User: The target is a DUF4952 domain-containing protein from Caballeronia, possibly just one domain. Where does this antibody Fv sit on it?

Target: MCGDFLKAEGLQRADVKFVACKPGEFGGIDKLSAEYRVQGKDVTSVENWLVKLAHVRRLKRACCIWETSRGNFKGRDGSEYEVSMAAETTVSSRRDLPKVPFFHLTVTHYLRSP

Starting heavy and light chains, each numbered sequentially: VH: QVQLVQSGAEVKKPGSSVKVSCKASGGSVRRNAFSWVRQAPGQGLEWMGWIVLIYGKTNYAQKFQGRVIITADESSNTAYMELNSLKSEDTAVYYCAKGPSEENLFGIIRFLSGLDIWGQGTMVTVSS VL: DIVLTQTPLSLPVSLGDQASISCRSSQSLEDEDGDIELHWYLQKPGQSPKLLIYKVSNRFSGVPDRFSGSGSGTDFTLKISRVEAEDLGVYFCSQSDQDLETTFGAGTKLELK

Folding the sequences together gives this model.
């Protein structure tokens, strides 16, 4: 069911705010993507958490964005999730990341086709 | 597959300007990062700058800062490089080139640095 | 600016030889994660450059496995295990920073003896 996967898995955080969930398909595999918002002031704390939860590589600048690697974690019932966090920004230094209004955090649940 | 087709050769006098075009097909000029690289006769490659139209951003090599203007036009799917105040040492083949791009789930586009698609080159000759 | 120094500038070979081309950077190219934006291009006579190797060691699509790249820090090498006629031309290394600002080495001409 599309929804707040972090809440469903008991991983909810006050600084990771659910926005929406939408269905999709990639390579013949159905997926559900939950979108979250993280304020810049909280980004370092959330980044540290994603490293522990899903083994993401930390936010790295490339031109015009800051983005983690994609990481993976398993849910309570063995469900597979992929997570990443990113923002489009002109900020050029890691110490200035808190000035970014918000980051997008996506949790994707991959479903098996019937 | 993306193809980059550049405008034809130009002969210019010192002190003038040149504007080279680079038309993309099979991809959007808006959603790619376009670099300009030149090569003087018998010499190596020299990066001049890039444009990332979707983010409204340009970046120029220090050597060309103040003389180069890189633009793009989404409606014609064409990138441009204008070099002002030409000197004889600006005689070179000018290439446009792009690297791969990847779009994430938020619609944010990541631009990779390796230049995988190149135009055919445009010879610009500056002579008095 | 980062300077890339290629050696040798000219490399005469016979077909079937192994070839090795060096690219040295004036400073480390490793980012905080250990990633390196060091690439290799081949420019054949009368043609535009073509990407061969990206991020030190990854062969670009369609590049034969006789090409390999290696290196870390400031020292990088492109190797061709058995040179074929289609491999002749000028090889360039390049580096890009996090703003995609790019510099190239001066090139190494691979040519027949």
């Amino acid at each position: 069911m599309c929804g707040d996967f972090l809440k469903a898995e008991g991983l909810q955080r006050a600084d990771v705010k659910f926005v929406a969930c939408k269905p999709g398909e990639f390579g013949g595999i159905d997926k559900l993507s939950a979108e979250y918002r993280v304020q810049g002031k909280d980004v370092t704390s959330v980044e540290n958490w994603l490293v522990k939860l899903a083994h993401v590589r930390r936010l790295k600048r490339a031109c015009c964005i800051w983005e983690t690697s994609r990481g993976n974690f398993k849910g309570r019932d063995g469900s597979e999730y992929e997570v990443s966090m990113a923002a489009e920004t002109t900020v050029s230094s890691r110490r200035d990341l808190p000035k970014v209004p918000f980051f997008h955090l996506t949790v994707t649940h991959y479903l098996r086709s019937p | 597959q993306v193809q980059l087709v550049q405008s034809g050769a130009e002969v210019k006098k010192p002190g003038s300007s040149v504007k080279v075009s680079c038309k993309a097909s099979g991809g959007s000029v808006r959603r790619n990062a376009f670099s300009w690289v030149r090569q003087a006769p018998g010499q190596g490659l020299e990066w001049m700058g890039w444009i990332v139209l979707i983010y409204g951003k340009t970046n120029y090599a220090q050597k060309f800062q103040g003389r180069v203007i890189i633009t793009a036009d989404e409606s014609s799917n064409t990138a441009y490089m204008e070099l002002n105040s030409l000197k004889s040492e600006d005689t070179a083949v000018y290439y446009c080139a792009k690297g791969p791009s990847e779009e994430n789930l938020f619609g944010i586009i990541r631009f990779l640095s390796g230049l995988d698609i190149w135009g055919q080159g445009t010879m610009v000759t500056v002579s008095s | 600016d980062i300077v890339l120094t290629q050696t040798p500038l000219s490399l005469p070979v016979s077909l079937g030889d192994q070839a090795s081309i060096s690219c040295r950077s004036s400073q480390s190219l490793e980012d905080e994660d250990g990633d390196i934006e060091l690439h290799w291009y081949l420019q054949k006579p009368g043609q535009s450059p073509k990407l061969l190797i990206y991020k030190v060691s990854n062969r670009f699509s369609g590049v034969p496995d006789r090409f390999s790249g290696s290196g870390s820090g400031t020292d990088f090498t492109l190797k061709i295990s058995r040179v074929e006629a289609e491999d002749l031309g000028v090889y360039f290394c390049s580096q890009s920073d996090q703003d995609l600002e790019t510099t190239f080495g001066a090139g190494t001409k691979l040519e027949l003896k």

Model: Mainly on strands. The heavy chain covers the target's Cys63 to Ile65, Ala86 to Glu88 and His104 to Thr106, while light-chain aspartates meet its Arg57, Lys60 and Arg61. All structures and binding effects here are computed, and none is experimentally tested.

User: Good or bad for binding: phenylalanine in place of heavy Tyr55, histidine in place of heavy Leu105, tryptophan in place of heavy Phe111 and tyrosine in place of light Glu32?

Model: Very bad, by prediction. Tyr55 originally rests against the target's Cys64, Ile65 and Glu88; the other three only graze the target. The variant has no reliable placement, so the cause is unclear.

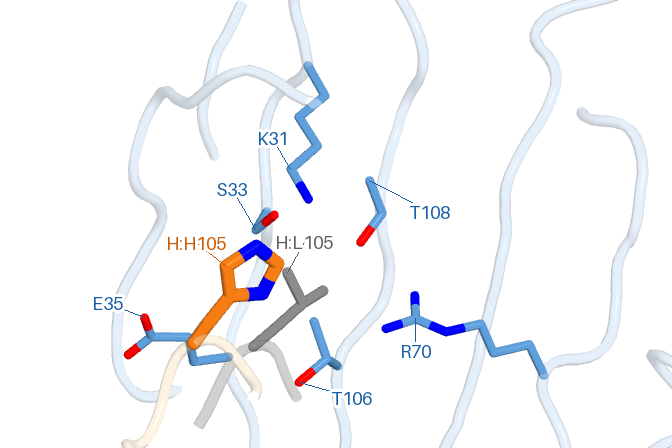
Histidine in place of heavy Leu105 near target Thr106 and Thr108, with old side chain gray, new orange and target blue. In every panel, a dashed line is a polar contact in that particular model; some don't hold up in repeat predictions, and the text doesn't count them.

User: Is binding better with leucine in place of heavy Ile109, tyrosine in place of light Asp31, and glutamates in place of light Asp33 and Gln98?

Model: No, it's predicted to be far worse. Both aspartates form salt bridges with target Lys60 in the parent sequence. Losing Asp31's charge may hurt, but no dependable complex emerges to check.

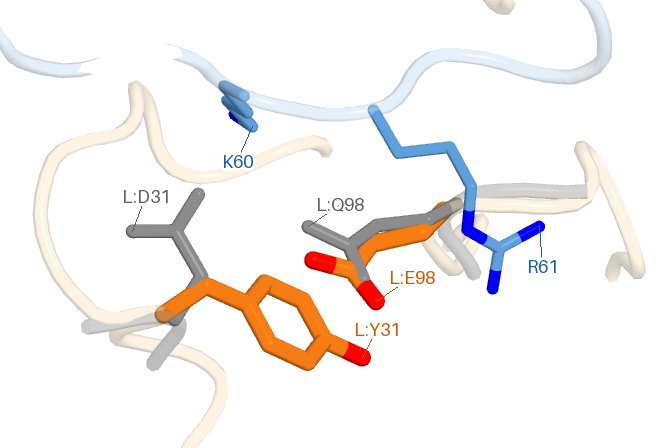
Glutamate in place of light Gln98 and tyrosine in place of light Asp31, with target Lys60 and Arg61.

User: Does phenylalanine in place of heavy Ile108, with proline in place of light Gln98, leave binding intact?

Model: Yes, and it improves predicted binding. The ring keeps isoleucine's contacts with target Ile65, Ala86 and Ala87 and also reaches Glu88 and His104. Proline preserves the packing against target Arg61 and the backbone hydrogen bond to Cys63. Heavy Tyr55 and Asn104 gain hydrogen bonds to target Glu88 and Glu67, respectively. Broader coverage plausibly helps, though neither substitution is isolated. This becomes the parent sequence.

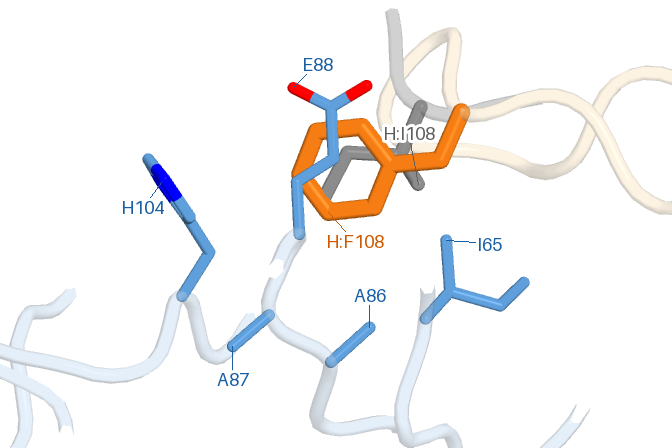
Phenylalanine in place of heavy Ile108, with target Ile65, Ala86, Ala87, Glu88 and His104.

User: Good or bad: tyrosine in place of heavy Asn104, leucine in place of heavy Ile109, tyrosine in place of light Pro98 and asparagine in place of light Asp99?

Model: Very bad for predicted binding. This step disturbs Asn104's hydrogen bond to target Glu67 and removes the charge pairing Asp99 with target Arg61. Either could matter, but the new arrangement is unresolved.

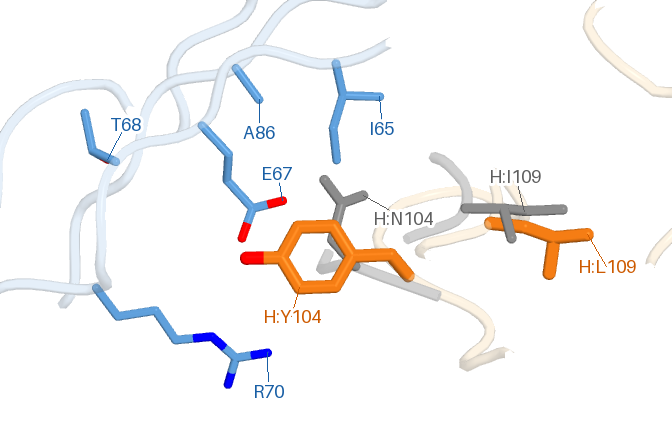
Tyrosine in place of heavy Asn104 and leucine in place of heavy Ile109, overlaid on the earlier pose near target Ile65 and Glu67.

User: Is binding better with aspartate in place of heavy Tyr55 and glycine in place of light Asp99?

Model: No, the estimate is much worse. Tyrosine's contacts with target Cys64 and Glu88 vanish, perhaps because aspartate is short and repelled by Glu88. Glycine gives up the salt bridge to target Arg61, and light Pro98 loses its backbone bond to Cys63.

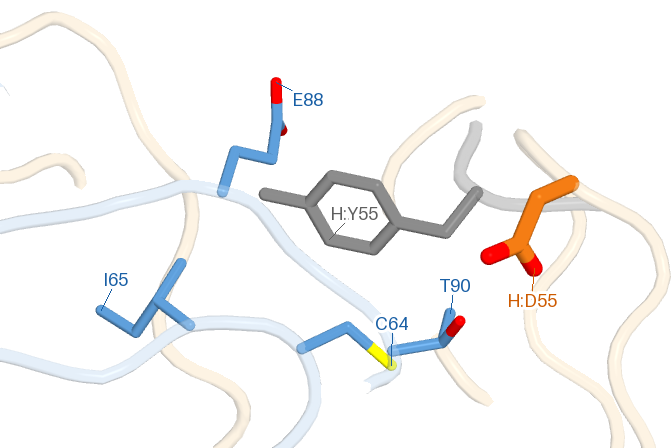
Aspartate in place of heavy Tyr55, with target Cys64 and Glu88.

User: Does binding survive leucine in place of heavy Phe108 and isoleucine in place of light Pro98?

Model: No, predicted binding is severely impaired. Leucine still covers target Ile65, Ala86 and Ala87 but misses Glu88 and His104, and heavy Tyr55 loses its hydrogen bond. Isoleucine keeps proline's contacts, making the missing ring the likelier cause.

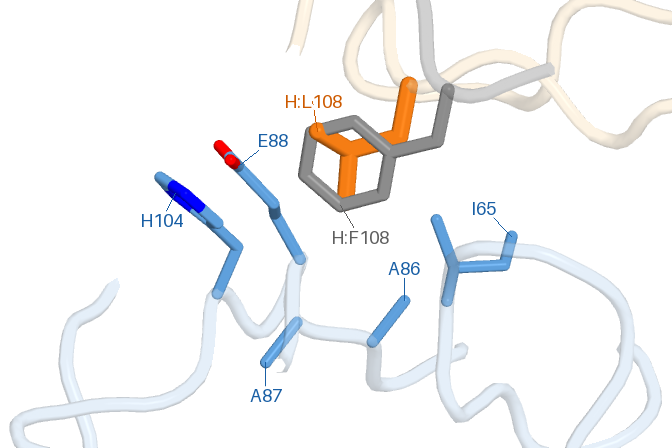
Leucine in place of heavy Phe108, with target Ile65, Ala86, Glu88 and His104.

User: Good or bad: aspartate in place of heavy Asn104, valine in place of heavy Leu105, methionine in place of heavy Phe106 and leucine in place of light Asp99?

Model: Very bad, as modeled, with no trustworthy pose. Possible costs include placing an acid beside target Glu67, losing the Arg61 salt bridge, and removing a ring that spans target Ser84 to Ala86 and His104 to Thr106.

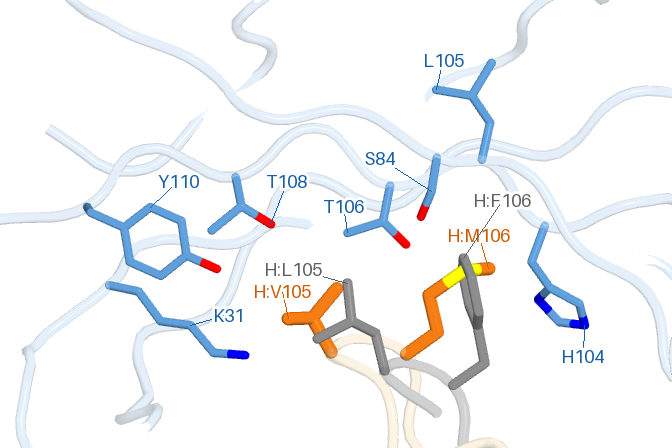
Methionine in place of heavy Phe106 and valine in place of heavy Leu105, near target Ser84, His104 and Thr106.

User: Is binding better with just leucine in place of heavy Phe106?

Model: No, it's expected to be worse. Leucine retains target Met85, Ala86, His104 and Thr106 but loses Ser84 and Leu105. A flat ring apparently covers these two strands better than a smaller, branched side chain.

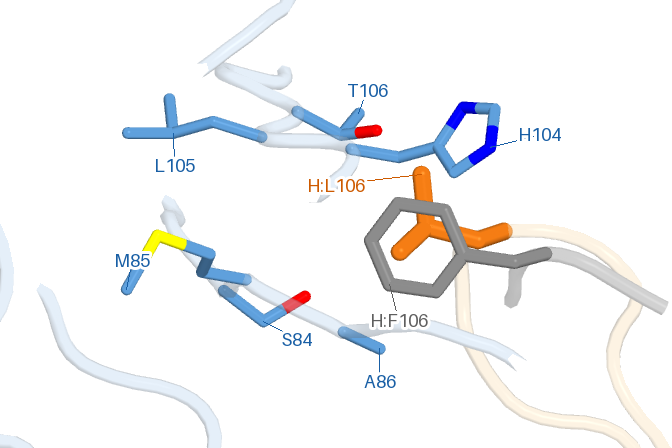
Leucine in place of heavy Phe106, with target Ser84 to Ala86 and His104 to Thr106.

User: Does serine in place of heavy Tyr55, with tyrosine in place of light Asp99, leave binding intact?

Model: No, the prediction falls sharply. Serine is probably too short to reach target Glu88, and tyrosine cannot reproduce the salt bridge to Arg61. With the complex uncertain, both explanations are tentative.

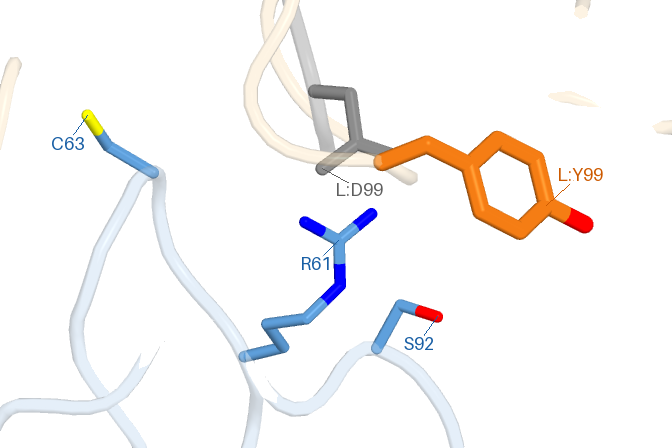
Tyrosine in place of light Asp99, near target Arg61 and Cys63.

User: Good or bad: tyrosine in place of heavy Phe108?

Model: Bad for computed binding. Tyrosine keeps the ring's contacts and adds a hydrogen bond to target His104, but heavy Tyr55 loses its bond to Glu88. The hydroxyl may not repay the cost of shedding water and disturbing its neighbors.

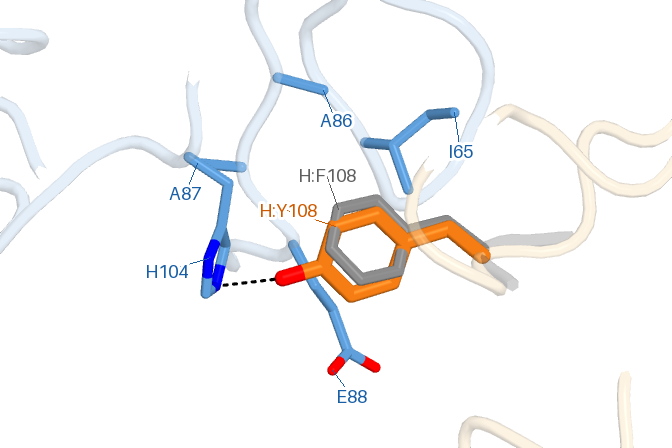
Tyrosine in place of heavy Phe108, with target Glu88 and His104.

User: Is binding better with arginine in place of heavy Tyr55, proline in place of heavy Leu105, aspartate in place of light Glu32 and threonine in place of light Ile36?

Model: No, it's predicted to be worse. Arginine forms a salt bridge with target Glu88, and proline keeps leucine's contact with Arg70, but the shorter Asp32 loses touch with target Lys60. Position 36 makes no lasting contact either way. Proline could also strain the loop.

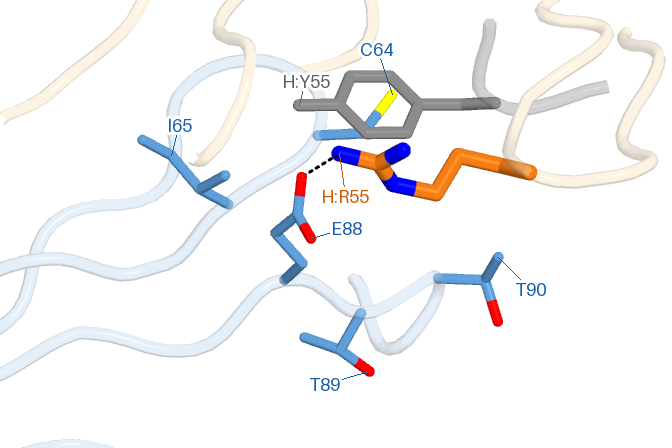
Arginine in place of heavy Tyr55, with target Cys64, Glu88 and Thr90.

User: Does arginine in place of heavy Tyr55, alone, leave binding intact?

Model: Yes, and modeled binding improves. Contact with target Cys64 goes, but the hydrogen bond to Glu88 becomes a salt bridge, and heavy Phe111 gains a backbone bond to target Cys63. A long, positive side chain seems to suit this spot, suggesting the previous step's other substitutions together outweigh its benefit. Arg55 joins the parent sequence.

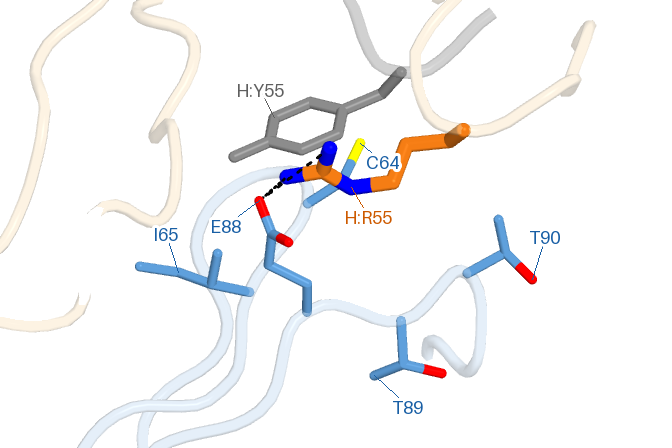
Arginine in place of heavy Tyr55, near target Cys64 and Glu88.

User: Good or bad: aspartate in place of heavy Phe106, lysine in place of heavy Gly107, tyrosine in place of heavy Phe108 and valine in place of light Asp33?

Model: Very bad, by prediction. No credible pose emerges, but a charge replaces the broadly packed Phe106 ring, and valine cannot keep Asp33's salt bridges to target Arg57 and Lys60. Tyr108 is also unfavorable on its own.

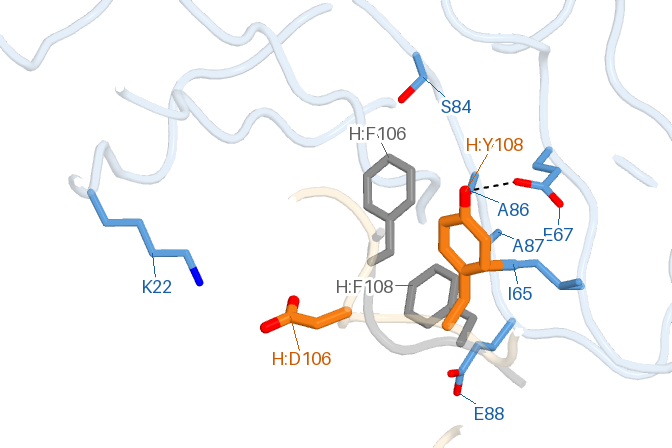
Tyrosine in place of heavy Phe108 and aspartate in place of heavy Phe106, near target Ile65, Ser84 and Ala86.

User: Is binding better with proline in place of heavy Leu53, leucine in place of heavy Lys57, glutamine in place of heavy Leu105 and asparagine in place of light Asp97?

Model: Better, yes, as predicted. Leu57 nestles against target Cys64 and Thr90, where lysine has no stable contact. Gln105 trades packing on target Arg70 for hydrogen bonds to Ser84 and Thr106, whose hydroxyls suit an amide. Positions 53 and 97 stay clear of the target. The gain belongs to the group, and all four carry forward.

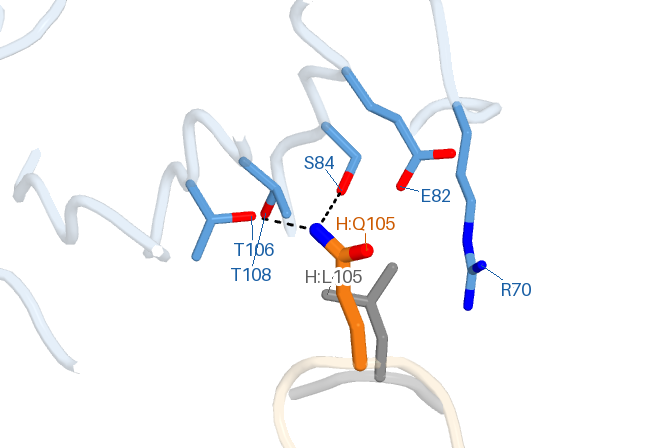
Glutamine in place of heavy Leu105, with target Arg70, Ser84 and Thr106.

User: Which design comes out best, and what does this target want?

Model: That one, with a confidently modeled interface and far better predicted binding than the start.

Its sequences: VH: QVQLVQSGAEVKKPGSSVKVSCKASGGSVRRNAFSWVRQAPGQGLEWMGWIVPIRGLTNYAQKFQGRVIITADESSNTAYMELNSLKSEDTAVYYCAKGPSEENQFGFIRFLSGLDIWGQGTMVTVSS VL: DIVLTQTPLSLPVSLGDQASISCRSSQSLEDEDGDIELHWYLQKPGQSPKLLIYKVSNRFSGVPDRFSGSGSGTDFTLKISRVEAEDLGVYFCSQSNPDLETTFGAGTKLELK

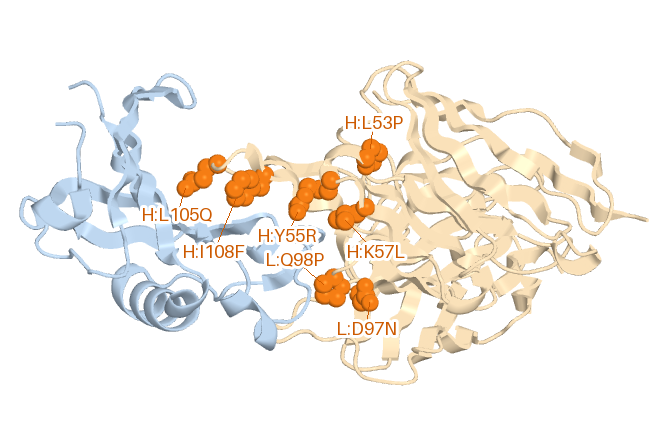
The whole final complex, target pale blue and binder pale orange, with side chains that differ from the start as orange spheres.

The predictions favor phenylalanines at heavy 106 and 108, covering the strands around target Ala86 and His104. They favor arginine at heavy 55 beside target Glu88, although the final model shows packing there without the salt bridge. With less certainty, they support leucine at heavy 57, hydrogen-bonding amides at heavy 104 and 105, and proline at light 98, whose backbone bonds to target Cys63. Aspartates at light 31, 33, 35 and 99 complement the target's Arg57, Lys60 and Arg61.

They argue against shrinking either ring or adding a hydroxyl at heavy 108. Short side chains at heavy 55 and removal of those light-chain charges also look best avoided, though that evidence comes only from combined substitutions.